A protein surface that mixes oily and charged side chains sets a binder two chemical tasks at once: to cover the nonpolar groups closely, and to give each charge it shields from water a suitable partner. The target here, a DUF3006 domain-containing protein from Clostridia, offered such a mixture, with acidic residues along its strands and leucines among arginines in a helical stretch. The binder was a nanobody of 116 residues. All structures and binding outcomes described here were computed, and none was measured in an experiment.

Target sequence: MKSIDRFEGDIAIIDDDGKLYGMRRDMLPSDAAEGDIIAADEHGNITIQKEATDAWRLSLRQRLMLLSDESKRD

Starting nanobody: QVQLQESGGGLVQAGGSLRLSCAASGNISGISVVGWYRQAPGKEREFVAGIDRHPTLYADSVKGRFTISRDNAKNTVYLQMNSLKPEDTAVYYCAALDSVTGRSYWGQGTQVTVSS

This is the structural model for those sequences.
């Protein structure tokens, strides 16, 4: 699974299951943002996987809420 | 056994920037989620930002100003805080969740003070 780790000028840093590599920013859709999950379509075009991105963020929110609830007990 | 060590706190004028670091050591192979939390005087601890290997999440009050990132080579998670406001004054804590064991770990906190 690939996601956008961050932008550095004209380069997007891609996280491919923990391995980072650079890609030109102009190869991404103009609305691409840090944290978006990406995939190549059958033509090699990079697309934003919005549903997968939302699912991963929901899972992250749930886990961070568990940590938040624990912190209130202290 | 995981130890988390925050650093980078301090005194800064409003509009300024700070970068906090959360260095992890010990048996960190199961650590998947790292979060930053803060507690201002007289308030409950609140969520600031969190990161998994892929997605990030921010509290609404810090979106566009704060950026969470990680450096796997250094086992360190950063919180870049820009455009700081007096309302950001708090003790900042990092926390990590080990997804294999289900255990959570907390750092000791680092003070951030934003003066007007």
């Amino acid at each position: 699974m690939k996601s956008i780790d961050r932008f550095e000028g004209d380069i997007a840093i891609i996280d491919d299951d923990g391995k980072l590599y650079g890609m030109r920013r102009d190869m991404l859709p103009s609305d691409a943002a840090e944290g978006d999950i990406i995939a190549a379509d059958e033509h090699g075009n990079i697309t934003i996987q919005k549903e997968a991105t939302d699912a991963w963020r929901l899972s992250l929110r749930q886990r961070l809420m568990l940590l938040s609830d624990e912190s209130k007990r202290d | 056994q995981v130890q988390l060590q925050e650093s980078g706190g301090g005194l800064v004028q409003a509009g300024g920037s700070l970068r906090l670091s959360c260095a992890a050591s010990g048996n960190i192979s199961g650590i998947s989620v790292v979060g930053w939390y803060r507690q201002a005087p007289g308030k409950e601890r609140e969520f600031v930002a969190g990161i998994d290997r892929h997605p990030t999440l921010y509290a609404d009050s810090v979106k566009g100003r704060f950026t969470i990132s990680r450096d796997n080579a250094k086992n360190t998670v950063y919180l870049q805080m820009n455009s700081l406001k007096p309302e950001d004054t708090a003790v900042y804590y990092c926390a990590a969740l080990d997804s294999v064991t289900g255990r959570s770990y907390w750092g000791q906190g680092t003070q951030v003070t934003v003066s007007s």

Residues were numbered sequentially along each chain, not by an antibody convention, and CDR1 to CDR3 denote the nanobody's variable loops. Every replacement was made in the nanobody, and each variant was built on and compared with the reference, the best design up to that point. The starting nanobody, the first reference, had no reliably predicted placement on the target.

Binding with Gly35Val in CDR1 and Ser104Tyr in CDR3 was predicted to worsen. Both replacements added bulk, but neither the reference nor the variant took up a dependable position, so no contact could explain the decline. The reference stood.

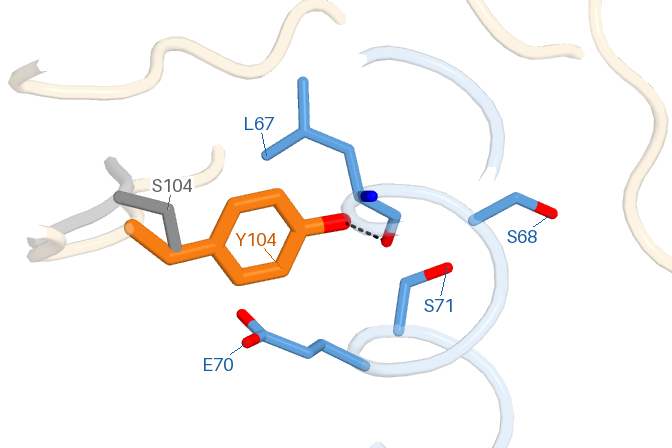
Ser104Tyr near target Leu67, Ser68, Glu70 and Ser71, with the old side chain gray, the new one orange and target residues blue, as in all the close-ups. Here and below, any dashes link polar atoms that lie close in one sampled model; the text goes by what most predictions agree on, which may be fewer bonds.

All told, the Gly50Ala and Asp52Glu variant was expected to bind more weakly. These CDR2 replacements added a methyl group and lengthened an acid by one carbon. Placement remained uncertain, leaving their separate effects unknown, and neither was kept.

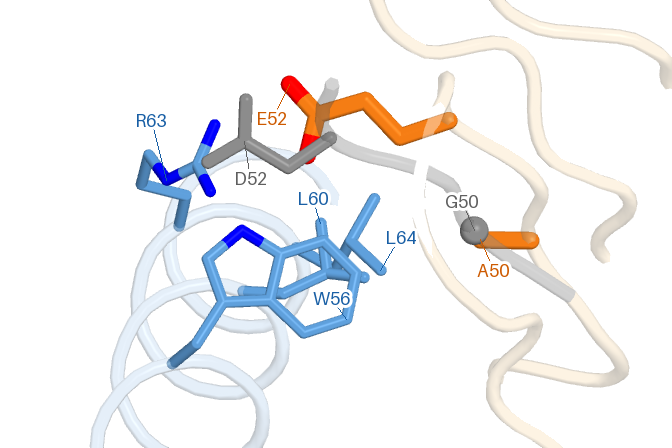
Asp52Glu and Gly50Ala with target Trp56, Leu60, Arg63 and Leu64.

For the variant with Ser32Gln in CDR1 and Gly50Phe in CDR2, the predicted affinity declined. A longer amide and an aromatic ring still produced no trustworthy complex to interpret, and the starting design remained the reference.

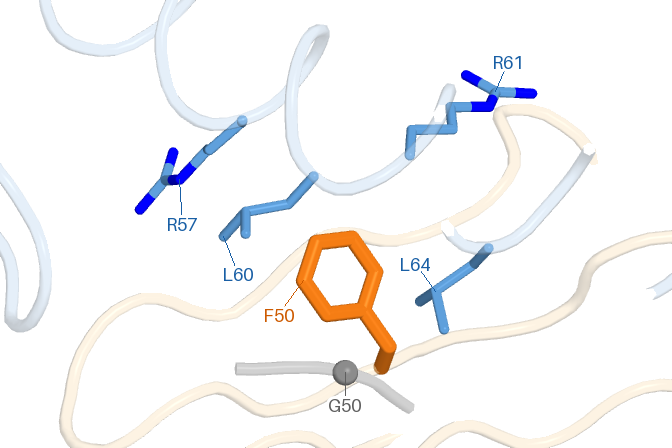
Gly50Phe beside target Arg57, Leu60, Arg61 and Leu64.

Introducing Asp52Glu and Pro55Leu in CDR2, with Gly102Ser in CDR3, brought an improvement in modelled binding. A well-defined complex now appeared. Nanobody Glu52 formed a salt bridge with target Arg63, hydrogen-bonded to Trp56 and lay against Leu60. Nanobody Leu55 nestled against target Trp56, Arg57 and Leu60, a natural setting for leucine, since even arginine has a nonpolar stem. Ser102 made no lasting contact. Asp52Glu had not helped alongside Gly50Ala, so any benefit from it apparently depended on its companions. All three replacements entered the reference.

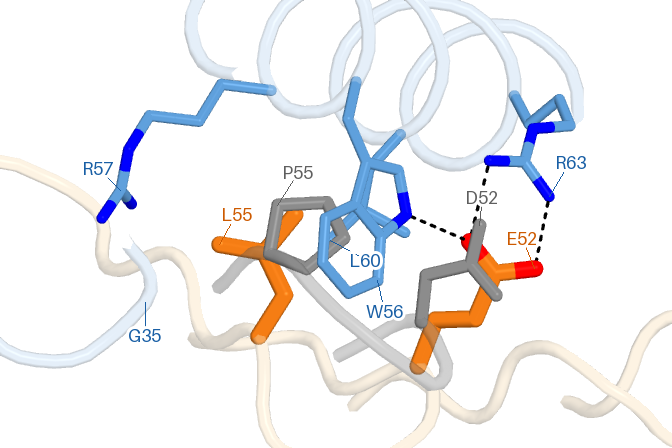
Asp52Glu and Pro55Leu among target Gly35, Trp56, Arg57, Leu60 and Arg63.

Binding with Arg53Tyr and Leu55Val, both in CDR2, was computed to worsen. Nanobody Arg53 had formed a salt bridge with target Asp15, which neutral tyrosine could not reproduce, and valine had less reach than leucine toward the target helix. Either loss might explain why the complex became uncertain. The pair was dropped.

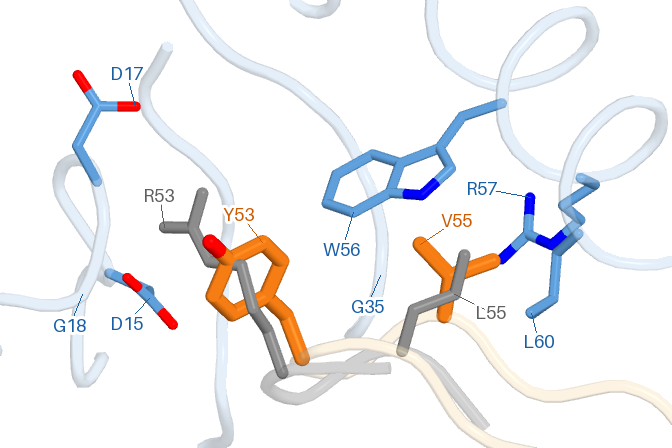
Leu55Val and Arg53Tyr with target Asp15, Trp56, Arg57 and Leu60.

Overall, the variant with Leu57Arg in CDR2 and Leu97Pro in CDR3 was predicted to bind far more weakly. Nanobody Leu57 had rested on target Leu60, Arg61 and Leu64, and Leu97 on target Arg63. The variant had no reliable placement, perhaps because it set a positive charge beside Arg61, or because proline constrained CDR3. Both leucines stayed.

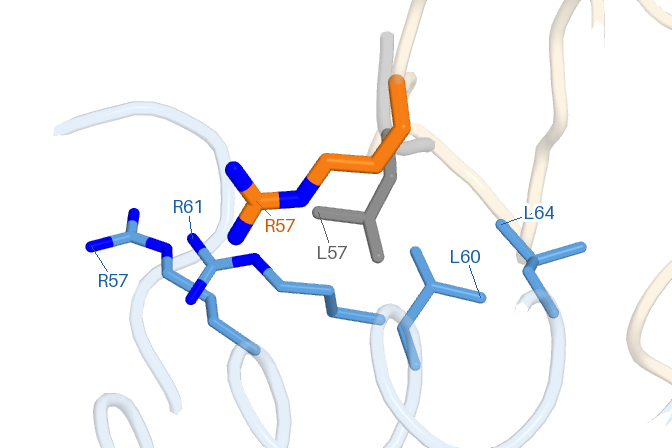
Leu57Arg near target Arg57, Leu60, Arg61 and Leu64.

For the variant with His54Gly in CDR2 and Ser102Gly in CDR3, the predicted affinity improved greatly. The histidine had hydrogen-bonded to target Ser3 and Asp15 and touched Asp5 and Trp56. Glycine gave up all of this for a backbone-to-backbone hydrogen bond with target Gly35, which nanobody Leu55 now also touched. Removing the side chain probably let the two main chains meet. Position 102, restored to its original glycine, still had no steady partner. This variant became the reference.

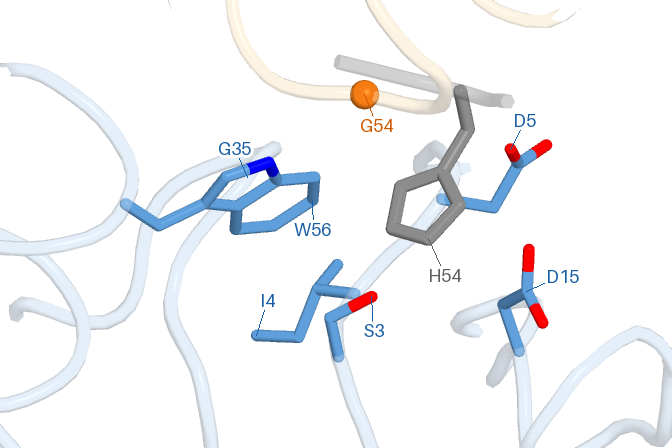
His54Gly with target Ser3, Asp5, Asp15, Gly35 and Trp56.

Introducing Gly54Ala, Leu55Phe and Ser104Leu produced a large decline in modelled binding. Ala54 touched target Asp5 but lacked the backbone bond to Gly35. Phe55 reached target Ile37 and left Leu60, while Leu104 exchanged a hydrogen bond to target Glu70 for contact with Leu67. Nanobody Leu57, Leu97 and Trp106 each lost a contact too, suggesting that the added bulk had disturbed the wider fit. None was retained.

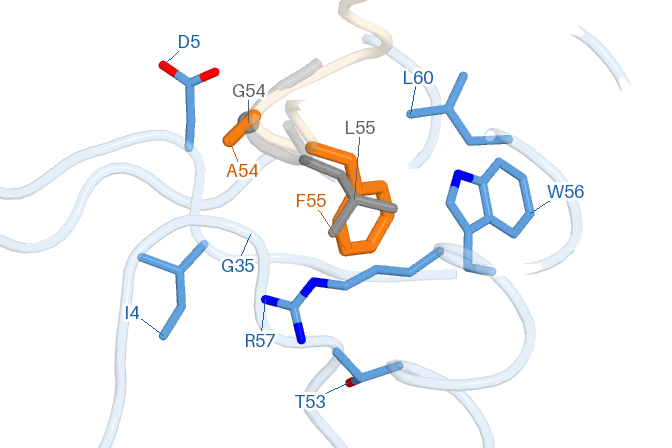
Leu55Phe and Gly54Ala near target Asp5, Gly35, Trp56, Arg57 and Leu60.

Binding with Leu57Thr and Ser104Gly was predicted to improve. Threonine relinquished contact with target Arg57 and Leu64 but kept Leu60 and Arg61, and it hydrogen-bonded to the latter, as leucine's side chain could not. Gly104 lost the bond to target Glu70 and only grazed Leu67. Elsewhere, nanobody Phe47 and the backbone of Tyr58 engaged target Arg61, and nanobody Arg45 traded simple contact with Ser71 for a hydrogen bond. The smaller residues may have allowed closer seating along the helix, and both were carried forward.

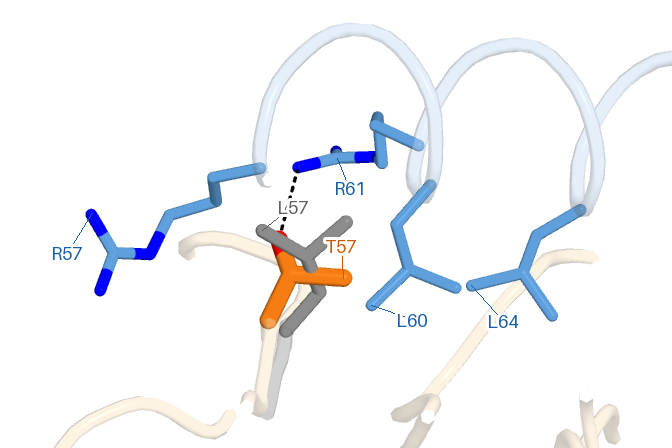
Leu57Thr against target Arg57, Leu60, Arg61 and Leu64.

All told, the Gly54Gln and Gly102Ser variant was expected to bind much more weakly. Like alanine before it, glutamine touched target Asp5 and forfeited the backbone bond to Gly35. A salt bridge from nanobody Arg70 to Asp5 also disappeared. Since Ser102 again had no stable contact, position 54 was the likelier cause. The reference was unchanged.

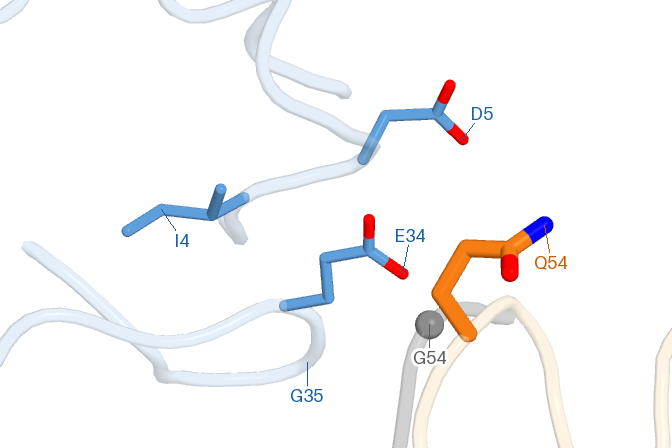
Gly54Gln beside target Ile4, Asp5, Glu34 and Gly35.

For the variant with Arg53His and Tyr58Glu in CDR2 and Ala95Phe in CDR3, the computed affinity fell steeply. Histidine stayed against target Trp56 but reduced the salt bridge with Asp15 to a hydrogen bond. Glu58 preserved the backbone bond to target Arg61, and Phe95, like alanine, touched Leu67. Nanobody Asp60 gained a salt bridge to Arg61, but nanobody Arg45, Phe47 and Leu55 lost their respective holds on Ser71, Arg61 and Leu60. The cost could not be assigned to one replacement, and all were discarded.

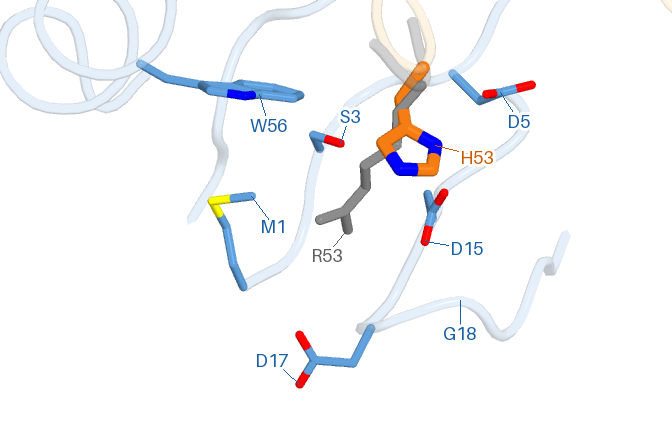
Arg53His with target Asp5, Asp15, Asp17 and Trp56.

Introducing Gly50Ala and Thr57Asp led to a large decline in predicted binding. Ala50 pressed on target Leu60, which glycine had only brushed, and Asp57 formed a salt bridge with target Arg61 and touched Arg57. Yet both positions 55 and 57 left Leu60, nanobody Phe47 left target Met65, and the bridge from nanobody Arg70 to Asp5 broke. The new ion pair apparently could not repay the disrupted packing, so the reference held.

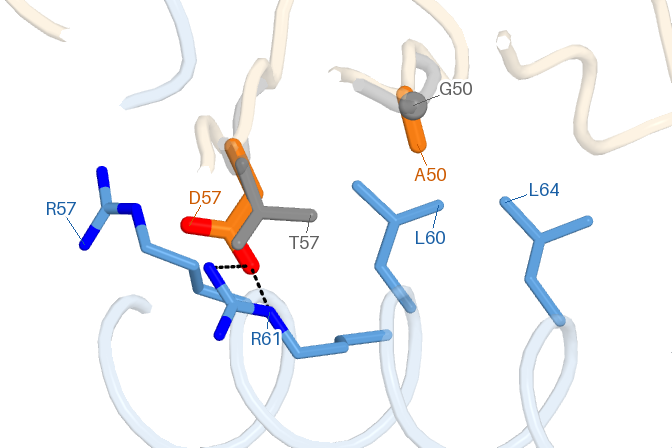
Thr57Asp and Gly50Ala near target Arg57, Leu60, Arg61 and Leu64.

Binding with Gly35Ile in CDR1 and Ala96Ile in CDR3 was modelled to worsen sharply. The original residues had lightly touched target Leu64 and Leu67, respectively. Isoleucine matched those leucines chemically, but the complex lost its definition, possibly because the branched side chains lacked room or altered the nanobody's own packing. Neither was adopted.

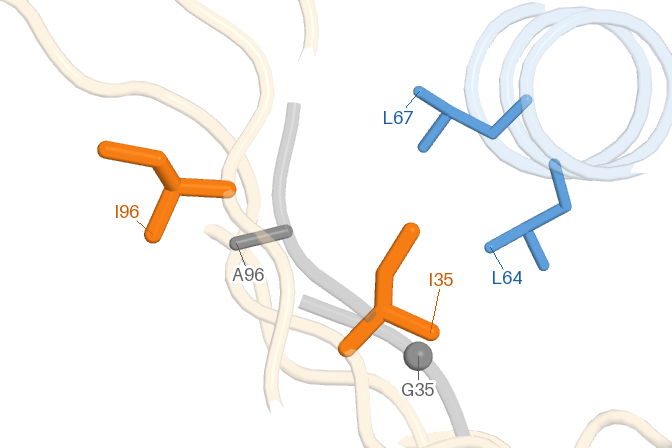
Gly35Ile and Ala96Ile with target Leu64 and Leu67.

Taken together, Ile51Leu, Leu55Trp and Tyr58Trp gave a CDR2 variant predicted to bind far more weakly. Position 51 still only skimmed target Leu60, and position 58 kept its backbone bond. Trp55 reached target Thr53 but, like phenylalanine earlier, abandoned Leu60. Nanobody Arg53 shifted from target Trp56 toward Gly35 and Asp5, forming a salt bridge with the latter, while hydrogen bonds from nanobody Thr56 to Arg57 and from Arg45 to Ser71 were lost. The large ring at 55 may have displaced the loop. The reference stood.

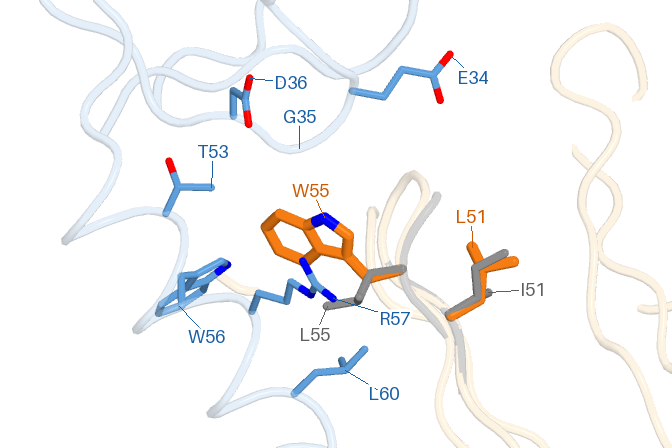
Leu55Trp and Ile51Leu near target Gly35, Thr53, Trp56, Arg57 and Leu60, with the old binder laid onto the new pose.

For the Gly50Ser and Gly54Ser variant, the expected affinity declined greatly. Gly50 had lain just within reach of target Leu60 and Leu64, and Gly54 had supplied the backbone bond to target Gly35. With serines, no credible placement remained, consistent with there being little room at either position. Both glycines were kept.

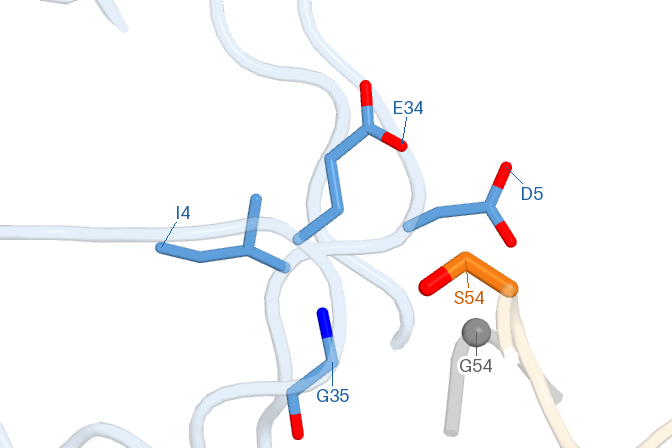
Gly54Ser next to target Ile4, Asp5, Glu34 and Gly35.

Introducing Arg53Lys and Tyr58Leu yielded an improvement in predicted binding. Lysine, unlike tyrosine or histidine, preserved the salt bridge to target Asp15. It also packed against that residue while staying on Trp56. Leu58 maintained the backbone bond to target Arg61, as every side chain modelled there had, and nanobody Thr57 gained contact with target Arg57. These modest changes did not reveal which replacement mattered more, and both joined the reference.

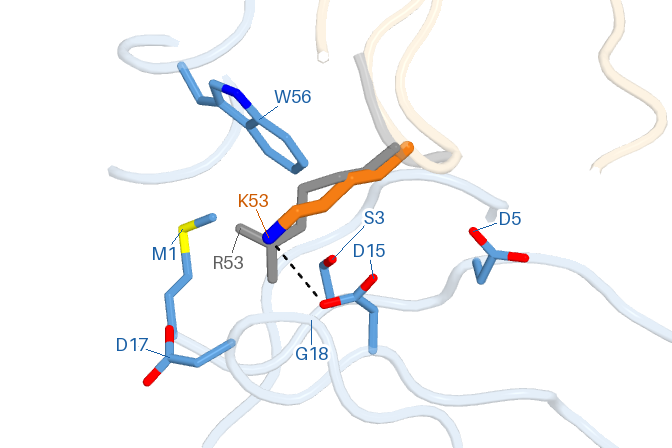
Arg53Lys with target Asp5, Asp15, Asp17 and Trp56.

Binding with Gly50Ser and Ala96His was computed to worsen greatly. Larger, more polar groups replaced residues that had just touched target Leu60, Leu64 and Leu67, and the placement became unreliable. Crowding or the burial of unpaired polar groups could have been responsible. The reference was retained.

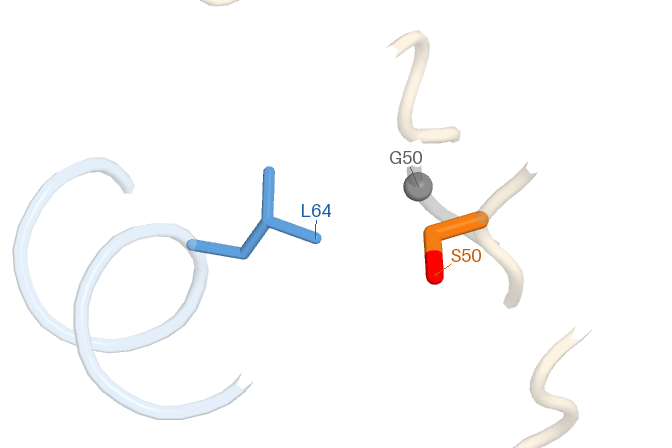
Gly50Ser near target Leu64.

All told, the Leu55Phe and Leu97Glu variant was predicted to bind far more weakly. Nanobody Leu55 had fitted among target Gly35, Trp56, Arg57 and Leu60, and Leu97 had leaned on Arg63. Glutamate might in principle have paired with that arginine, but no dependable complex formed. Nonpolar contact at 97 or leucine's shape at 55 may have been needed, and neither replacement was kept.

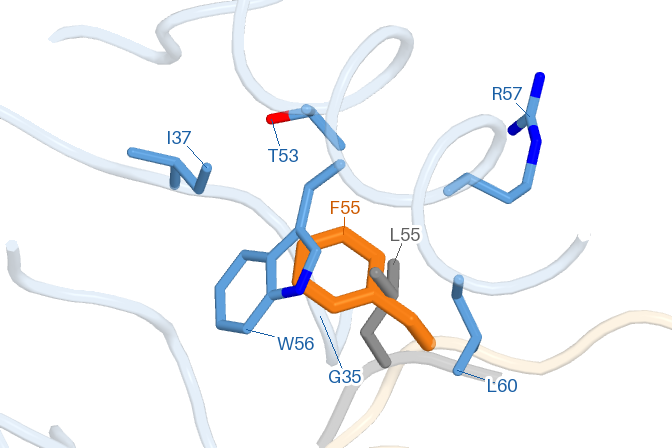
Leu55Phe among target Gly35, Ile37, Trp56, Arg57 and Leu60.

The best design overall was the reference established by Arg53Lys and Tyr58Leu, which also carried Asp52Glu, His54Gly, Pro55Leu, Leu57Thr and Ser104Gly. It had a confidently modelled interface and was predicted to bind far better than the start.

Final nanobody: QVQLQESGGGLVQAGGSLRLSCAASGNISGISVVGWYRQAPGKEREFVAGIEKGLTTLADSVKGRFTISRDNAKNTVYLQMNSLKPEDTAVYYCAALDSVTGRGYWGQGTQVTVSS

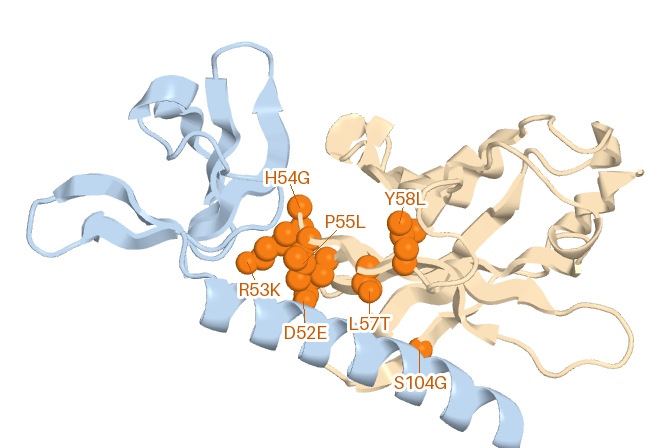
The whole final complex, with the target pale blue, the nanobody pale orange and the side chains that differ from the start as orange spheres.

The predictions favored a binder that laid CDR2 closely between the target's strands and helix. That loop used glutamate at 52 for target Arg63 and Trp56, a flexible positive side chain at 53 for Asp15, and glycine at 54 for backbone pairing with target Gly35. Leucine at 55 covered target Trp56, Arg57 and Leu60, and a small, neutral hydrogen-bonding threonine at 57 met Arg61, while the backbones of positions 56 and 58 bonded to target Arg57 and Arg61.

Farther along the helix, the favored design covered target Leu64, Met65 and Leu67 with nanobody Val33, Ala95 and the framework aromatics Tyr37, Phe47 and Trp106, and kept Leu97 against target Arg63. Framework Glu44 paired with target Lys72, and Arg45 bonded to Ser68, Ser71 and Lys72, although these framework residues were never varied.

Because replacements always came in groups, the cautions were inferences. The predictions disfavored any side chain at nanobody position 54, added bulk at 35, 50, 95, 96 and 104, an aromatic ring or the shorter valine at 55, loss of positive charge at 53, and charged residues at 57 or 97. Close fit and backbone hydrogen bonds generally fared better than larger side chains or extra salt bridges gained at the expense of packing on target Leu60.